Biochemist: The target is a polymerase nucleotidyl transferase domain-containing protein from Verrucomicrobiota.

Target sequence: MHRTHHNRRRPRANRRLPLRLWHPDVPGPLWNGTKRVRSKQISAYCRVVARESQPQRIILFGSYAAGSATPESDVDLIVVMPFQGSPTDQVVKIRGRAEAPFPMDLLVWKPGRMRRQDSFTRSVLREGKVMYEARHA

Starting minibinder: QSPREEYKIELIKRLIEELKKNKDDPEQREFIIRELFDVMRNFGSNPAGRRLYREVKRLLESLQ

Backbone model:
Amino acid sequence: MHRTHHNRRRPRANRRLPLRLWHPDVPGPLWNGTKRVRSKQISAYCRVVARESQPQRIILFGSYAAGSATPESDVDLIVVMPFQGSPTDQVVKIRGRAEAPFPMDLLVWKPGRMRRQDSFTRSVLREGKVMYEARHA
Amino acid sequence: QSPREEYKIELIKRLIEELKKNKDDPEQREFIIRELFDVMRNFGSNPAGRRLYREVKRLLESLQ
């Protein structure tokens, strides 16, 4: 057991949350109570998503991209890739292949979504950080 | 309702269906429960969220 001490990237897959502590009107438990997610953790997760789902791009947006995140902030990611069916079905597939070790809000966009002129799309493209981009052959 | 709230509602519904499909697989069940708690975090006082909360709670209690 002590030889696994250096394996700090171990997933927290078995974290047990008491059901009675969770309530829709009360913020959920913080990931570790006091700390923001570190950029190395976000980058490592994006590499897992890139390997498992092979997107065209992953974009970090929201408070982590803006540098204003708190320990209560979700990591906001957009995965850009082609898919069939609903966006929610695709998000379930991505999450199922890559469990995040931190609180996360994940969206999936088709590549054409990036050309929309709405304010949210413009904000993401202007202020987001590209965490992964596929290379073309 | 904002577009992001509507998106979360649909995602929660989809995860509930995944939980029902996998209720007899303990590892998948626990994983989906963690995903539900993550997605439902800070969902607030949205009325649709409250209905989904009650549905999730009933489902989890039945899984004991």

Structural biologist: All structures and binding effects here are computed predictions, not laboratory measurements.

Biochemist: What does V39I do in the binder's second helix?

Structural biologist: Val39 only grazes the target's Arg95. The mutation is predicted to destabilize the complex, and no reliable pose emerges. Isoleucine's extra carbon may crowd the site, though so faint a contact explains little.

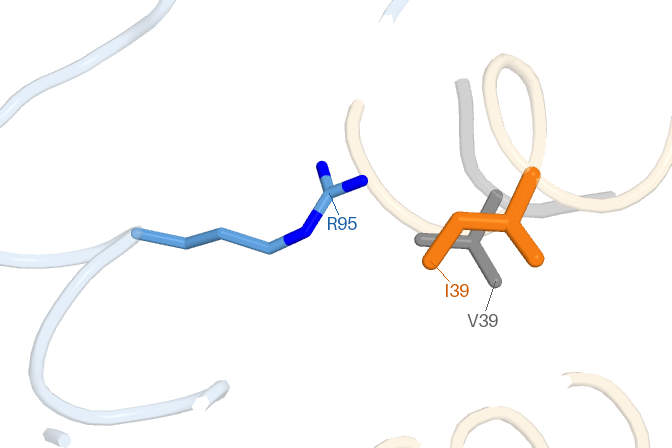
V39I near target Arg95, with the old side chain gray, the new one orange and target residues blue. Each close-up shows one of several predicted models, with close polar atoms joined by dashes; a bond that most other predictions lack is treated as absent in the text.

Biochemist: And K8P, in the first helix?

Structural biologist: Lys8 brushes the target's Asp74 and Asp105. This mutant comes out far behind in the prediction, with no trustworthy pose. Proline lacks the amide hydrogen a helix needs, so it probably distorts the backbone.

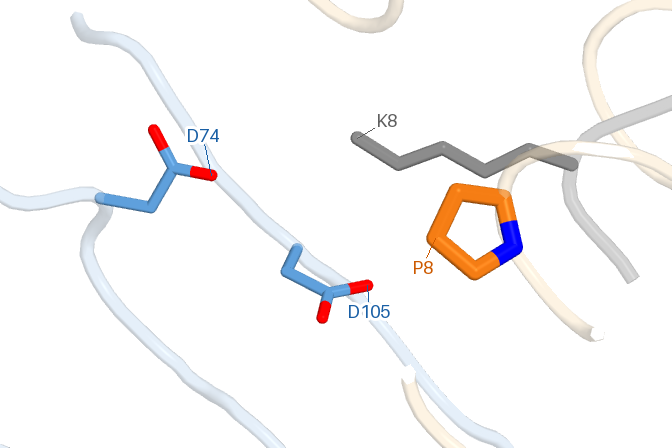
K8P beside target Asp74 and Asp105.

Biochemist: What about Y7N, L11A and F31R together?

Structural biologist: Tyr7 lies against the target's Thr88 and Leu107 and hydrogen-bonds to its Leu106 backbone. Leu11 touches target Val91, and Phe31 covers target Gly96 and Glu99. A much weaker binder is expected, and its placement is uncertain. Losing so much nonpolar surface is a plausible cause, but no mutation can be singled out.

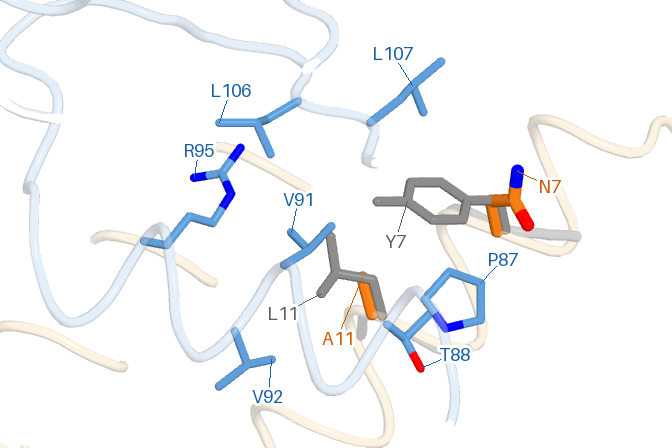
Y7N and L11A laid onto the reference pose, near target Thr88, Val91 and Leu107.

Biochemist: How do F43M, R50G and Y53F fare?

Structural biologist: Phe43 skims the target's Pro24, Arg50 forms a salt bridge with its Asp25, and Tyr53 rests on its Trp22, His23 and Pro24. The mutant comes out level in the prediction, so the starting design remains the reference. Met43 and Gly50 make no lasting contact, while Phe53 keeps the ring's packing. The salt bridge and hydroxyl both look dispensable.

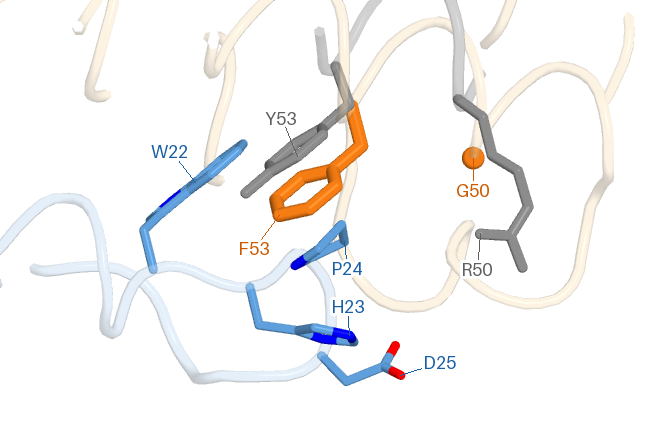
Y53F and R50G by target Trp22, His23, Pro24 and Asp25.

Biochemist: What happens with D38I, M40N and R41Y?

Structural biologist: Asp38 pairs with the target's Arg95 and hydrogen-bonds to its Met104 backbone. Met40 touches target Trp22, and Arg41 target Pro103. These mutations are predicted to destabilize the complex, leaving no dependable pose. Isoleucine cannot make aspartate's polar bonds, which may contribute.

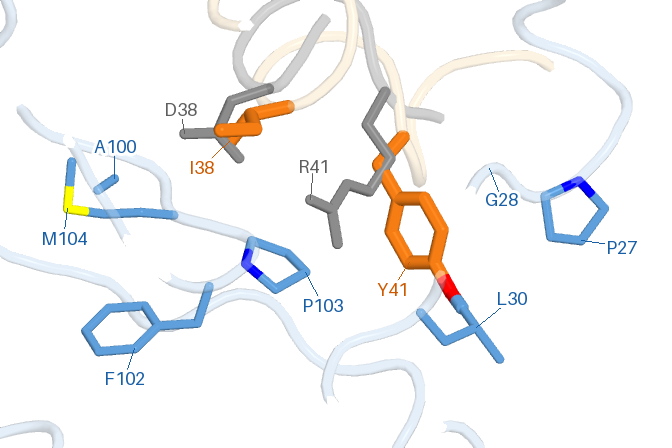
R41Y and D38I near target Leu30, Pro103 and Met104.

Biochemist: And I32Y, in the second helix?

Structural biologist: Ile32 has no consistent target contact. The mutant comes out ahead in the prediction and becomes the reference. Tyr32 just reaches the target's Val92, which the binder's Leu15 and Glu18 stop touching. Binder Glu10 now packs on target Thr88, and binder Glu35 on target Arg95. The larger ring may reseat the helices, since its own contact seems too light to explain the gain.

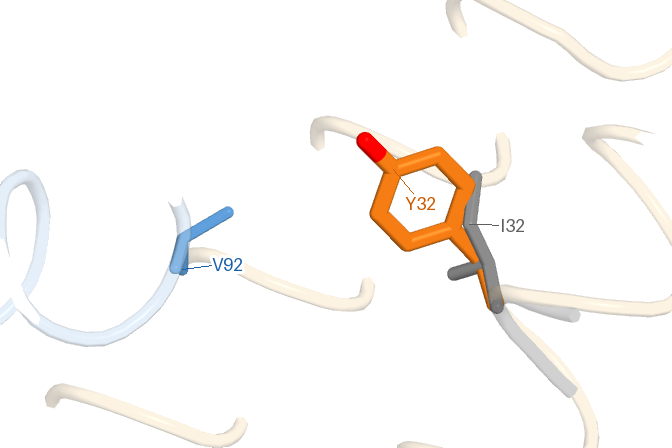
I32Y near target Val92.

Biochemist: What do R4K and L60I do?

Structural biologist: Arg4 bridges to the target's Asp76 and Asp105 and lies against its Phe61 and Phe120. Leu60 has no stable contact in this reference. The pair is expected to give a weaker binder. Lys4 keeps the salt bridges but loses the aromatic packing, Ile60 grazes target Trp22, and binder Tyr7 leaves target Thr88 and Val91. Arginine's flat guanidinium group may offer packing that lysine cannot.

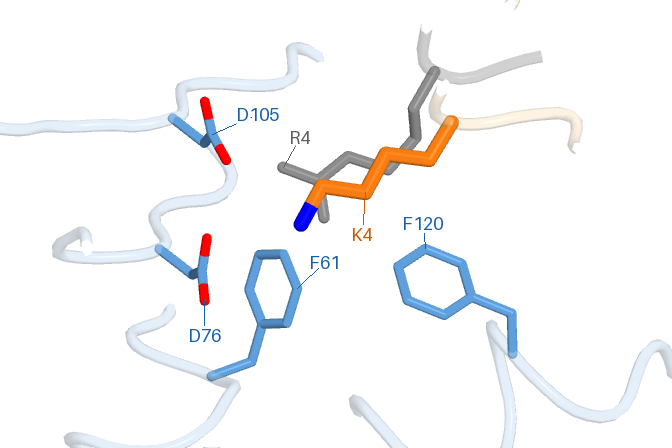
R4K among target Phe61, Asp76, Asp105 and Phe120.

Biochemist: How about L11M with G44A?

Structural biologist: Leu11 sits on the target's Val91, and Gly44, in a loop, lightly touches its Pro24. The prediction puts this mutant far behind, without a credible pose. Methionine may fit poorly, or the loop may need glycine's flexibility.

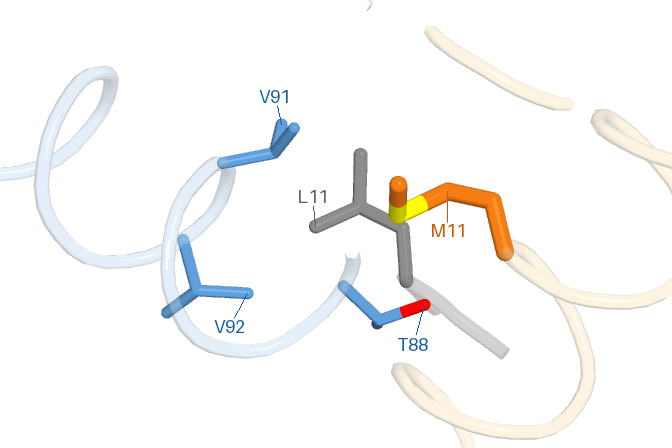
L11M near target Thr88, Val91 and Val92.

Biochemist: And R14E, R34K and S45A?

Structural biologist: Arg14 and Arg34 form salt bridges with the target's Asp89 and Glu99, respectively, while Ser45 brushes its Pro24 and Asp25. The combination is predicted to destabilize the complex severely, and the pose is unresolved. Repulsion between Glu14 and target Asp89 is one likely factor.

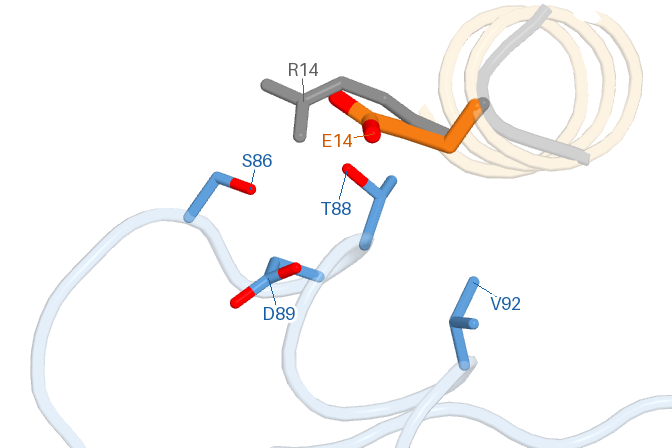
R14E near target Thr88 and Asp89.

Biochemist: What comes of R4N, L11M and F31Y?

Structural biologist: Arg4 joins the target's Asp76, Asp105, Phe61 and Phe120, Leu11 meets its Val91, and Phe31 its Gly96 and Glu99. This is expected to be a far weaker binder, with no settled pose. Asparagine lacks arginine's reach and charge. L11M is also suspect, having appeared in another poor mutant, though never alone.

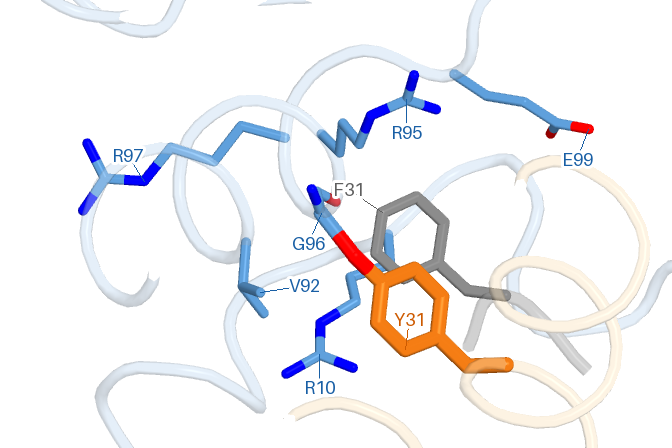
F31Y near target Arg95, Gly96 and Glu99.

Biochemist: What about R14N, R41L and G44F?

Structural biologist: Arg14 pairs with target Asp89. Arg41 hydrogen-bonds to the target's Pro29 backbone and leans on its Pro103, while Gly44 skims its Pro24. The mutant falls far behind in the prediction and cannot be placed reliably. Lost charges or a bulky ring in the loop could be responsible.

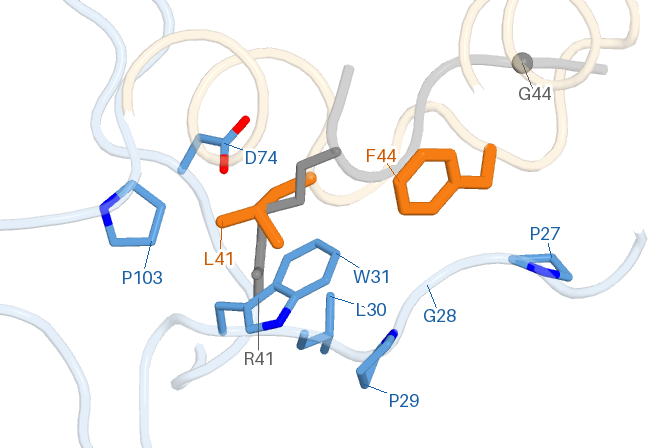
R41L and G44F near target Pro29, Asp74 and Pro103.

Biochemist: And Y7M with R41H?

Structural biologist: Tyr7 contacts the target's Thr88, Val91, Leu107 and Leu106 backbone, and Arg41 its Pro29 and Pro103. Predicted stability is essentially unchanged, so the reference stays. Met7 retains only Leu107. His41 packs on target Trp22 and Gly28 and hydrogen-bonds to target Asp74, while binder Leu11 and Arg14 settle onto target Thr88. The new contacts may offset the losses.

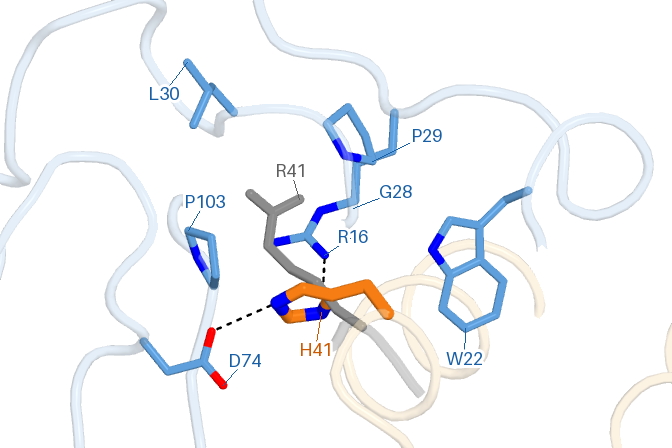
R41H near target Trp22, Gly28 and Asp74.

Biochemist: How do D38E and Y53R turn out?

Structural biologist: Asp38 engages the target's Arg95, Pro103 and Met104 backbone. Tyr53 covers its Trp22, His23 and Pro24 and hydrogen-bonds to the Trp22 backbone. The mutations are predicted to destabilize the complex greatly, and the pose shifts. Glu38 loses Arg95 and approaches the like-charged target Asp74, while Arg53 loses His23 and the hydrogen bond. Both aspartate's short reach and the ring may matter.

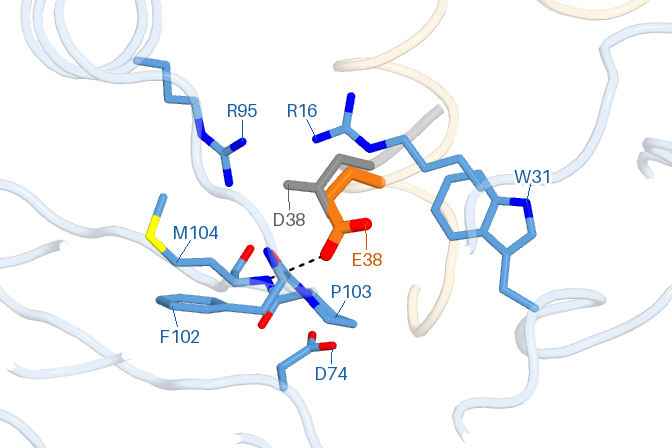
D38E near target Asp74, Arg95 and Met104.

Biochemist: What about R14K, E35D and L60Y?

Structural biologist: Arg14 pairs with target Asp89. Glu35 pairs with target Arg95 but sits near the like-charged target Glu99, and Leu60 lacks a regular partner. The mutant is expected to bind about as well as the reference and is not kept. Lys14 and Asp35 preserve the salt bridges, which probably explains the tolerance. Asp35 also avoids Glu99, and Tyr60 reaches target Arg16, without net benefit.

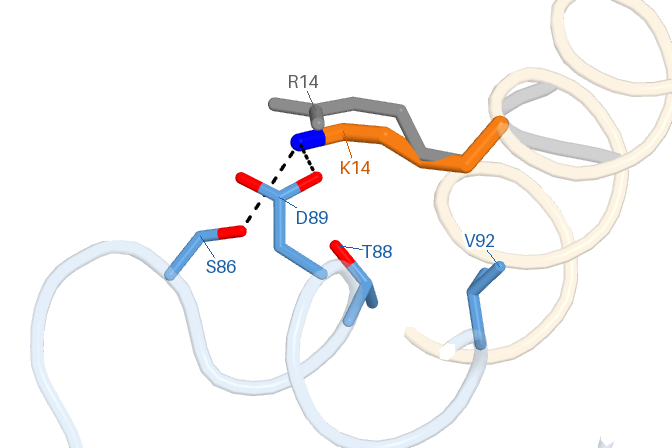
R14K near target Ser86, Thr88 and Asp89.

Biochemist: And P3E with Y7M?

Structural biologist: Pro3 makes no sustained contact, while Tyr7 touches the target's Thr88, Val91, Leu106 and Leu107. This pair is predicted to stabilize the complex and becomes the reference. Glu3 finds no lasting partner, Met7 only grazes Leu107, and binder Leu11 and Arg14 again pack on Thr88. That also happens in the level Y7M and R41H mutant, so the contacts do not readily explain the gain.

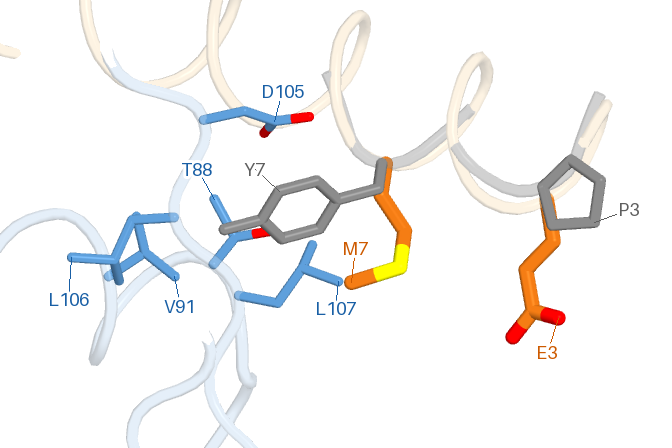
Y7M and P3E, with target Thr88, Val91 and Leu107.

Biochemist: What do E18L, N22Y and E35Q do?

Structural biologist: The binder's Glu18 and Asn22 have no persistent contacts, and Glu35 pairs with target Arg95 close to target Glu99. The mutant comes out far ahead in the prediction and becomes the reference. Leu18 packs on target Val92, Gln35 hydrogen-bonds to both Arg95 and Glu99, and binder Phe31 gains packing on Arg95. Tyr22 makes no steady contact. Added nonpolar contact and relief of repulsion probably help, but their shares are unknown.

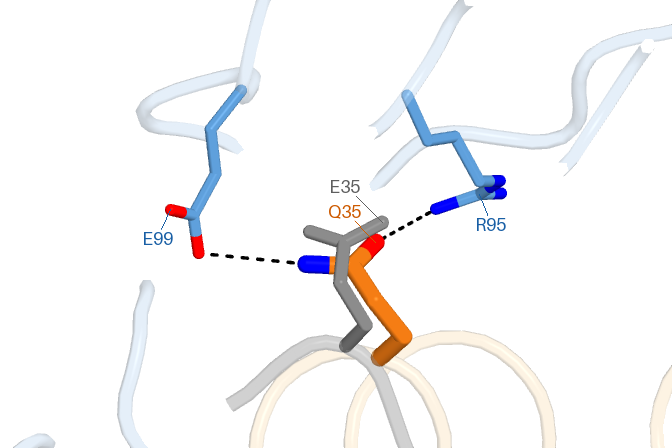
E35Q with target Arg95 and Glu99.

Biochemist: Which design is best overall?

Structural biologist: That one, carrying P3E, Y7M, E18L, N22Y, I32Y and E35Q. It is expected to be a much stronger binder than the starting design, and its interface is predicted with confidence.

Final sequence: QSEREEMKIELIKRLIELLKKYKDDPEQREFYIRQLFDVMRNFGSNPAGRRLYREVKRLLESLQ

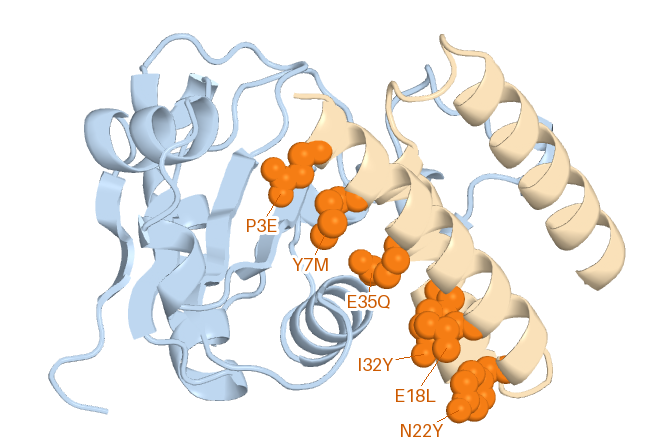
The final complex, with the target pale blue, the binder pale orange and side chains that differ from the start as orange spheres.

Biochemist: So what does this target want from a binder?

Structural biologist: The predictions favor nonpolar side chains along the target's helix: the binder's Leu11 on Thr88 and Val91, Leu18 on Val92, and Phe31 on Arg95, Gly96 and Glu99. An aromatic ring at binder position 53 suits the target's Trp22, His23 and Pro24.

They also favor matched charges: binder Arg4 at target Asp76 and Asp105, arginine or lysine at position 14 for target Asp89, Arg34 for target Glu99, and a short Asp38 for target Arg95. Neutral Gln35 suits the oppositely charged Arg95 and Glu99. In the final model, binder Glu3 also pairs with target Arg113 and Arg116, although target Asp118 is close.

The predictions disfavor proline at binder position 8 and isoleucine at 39. Less certainly, since these mutations come in groups, they argue against replacing the binder's Leu11 or Gly44, or placing acids beside the target's Asp74, Asp89 or Glu99.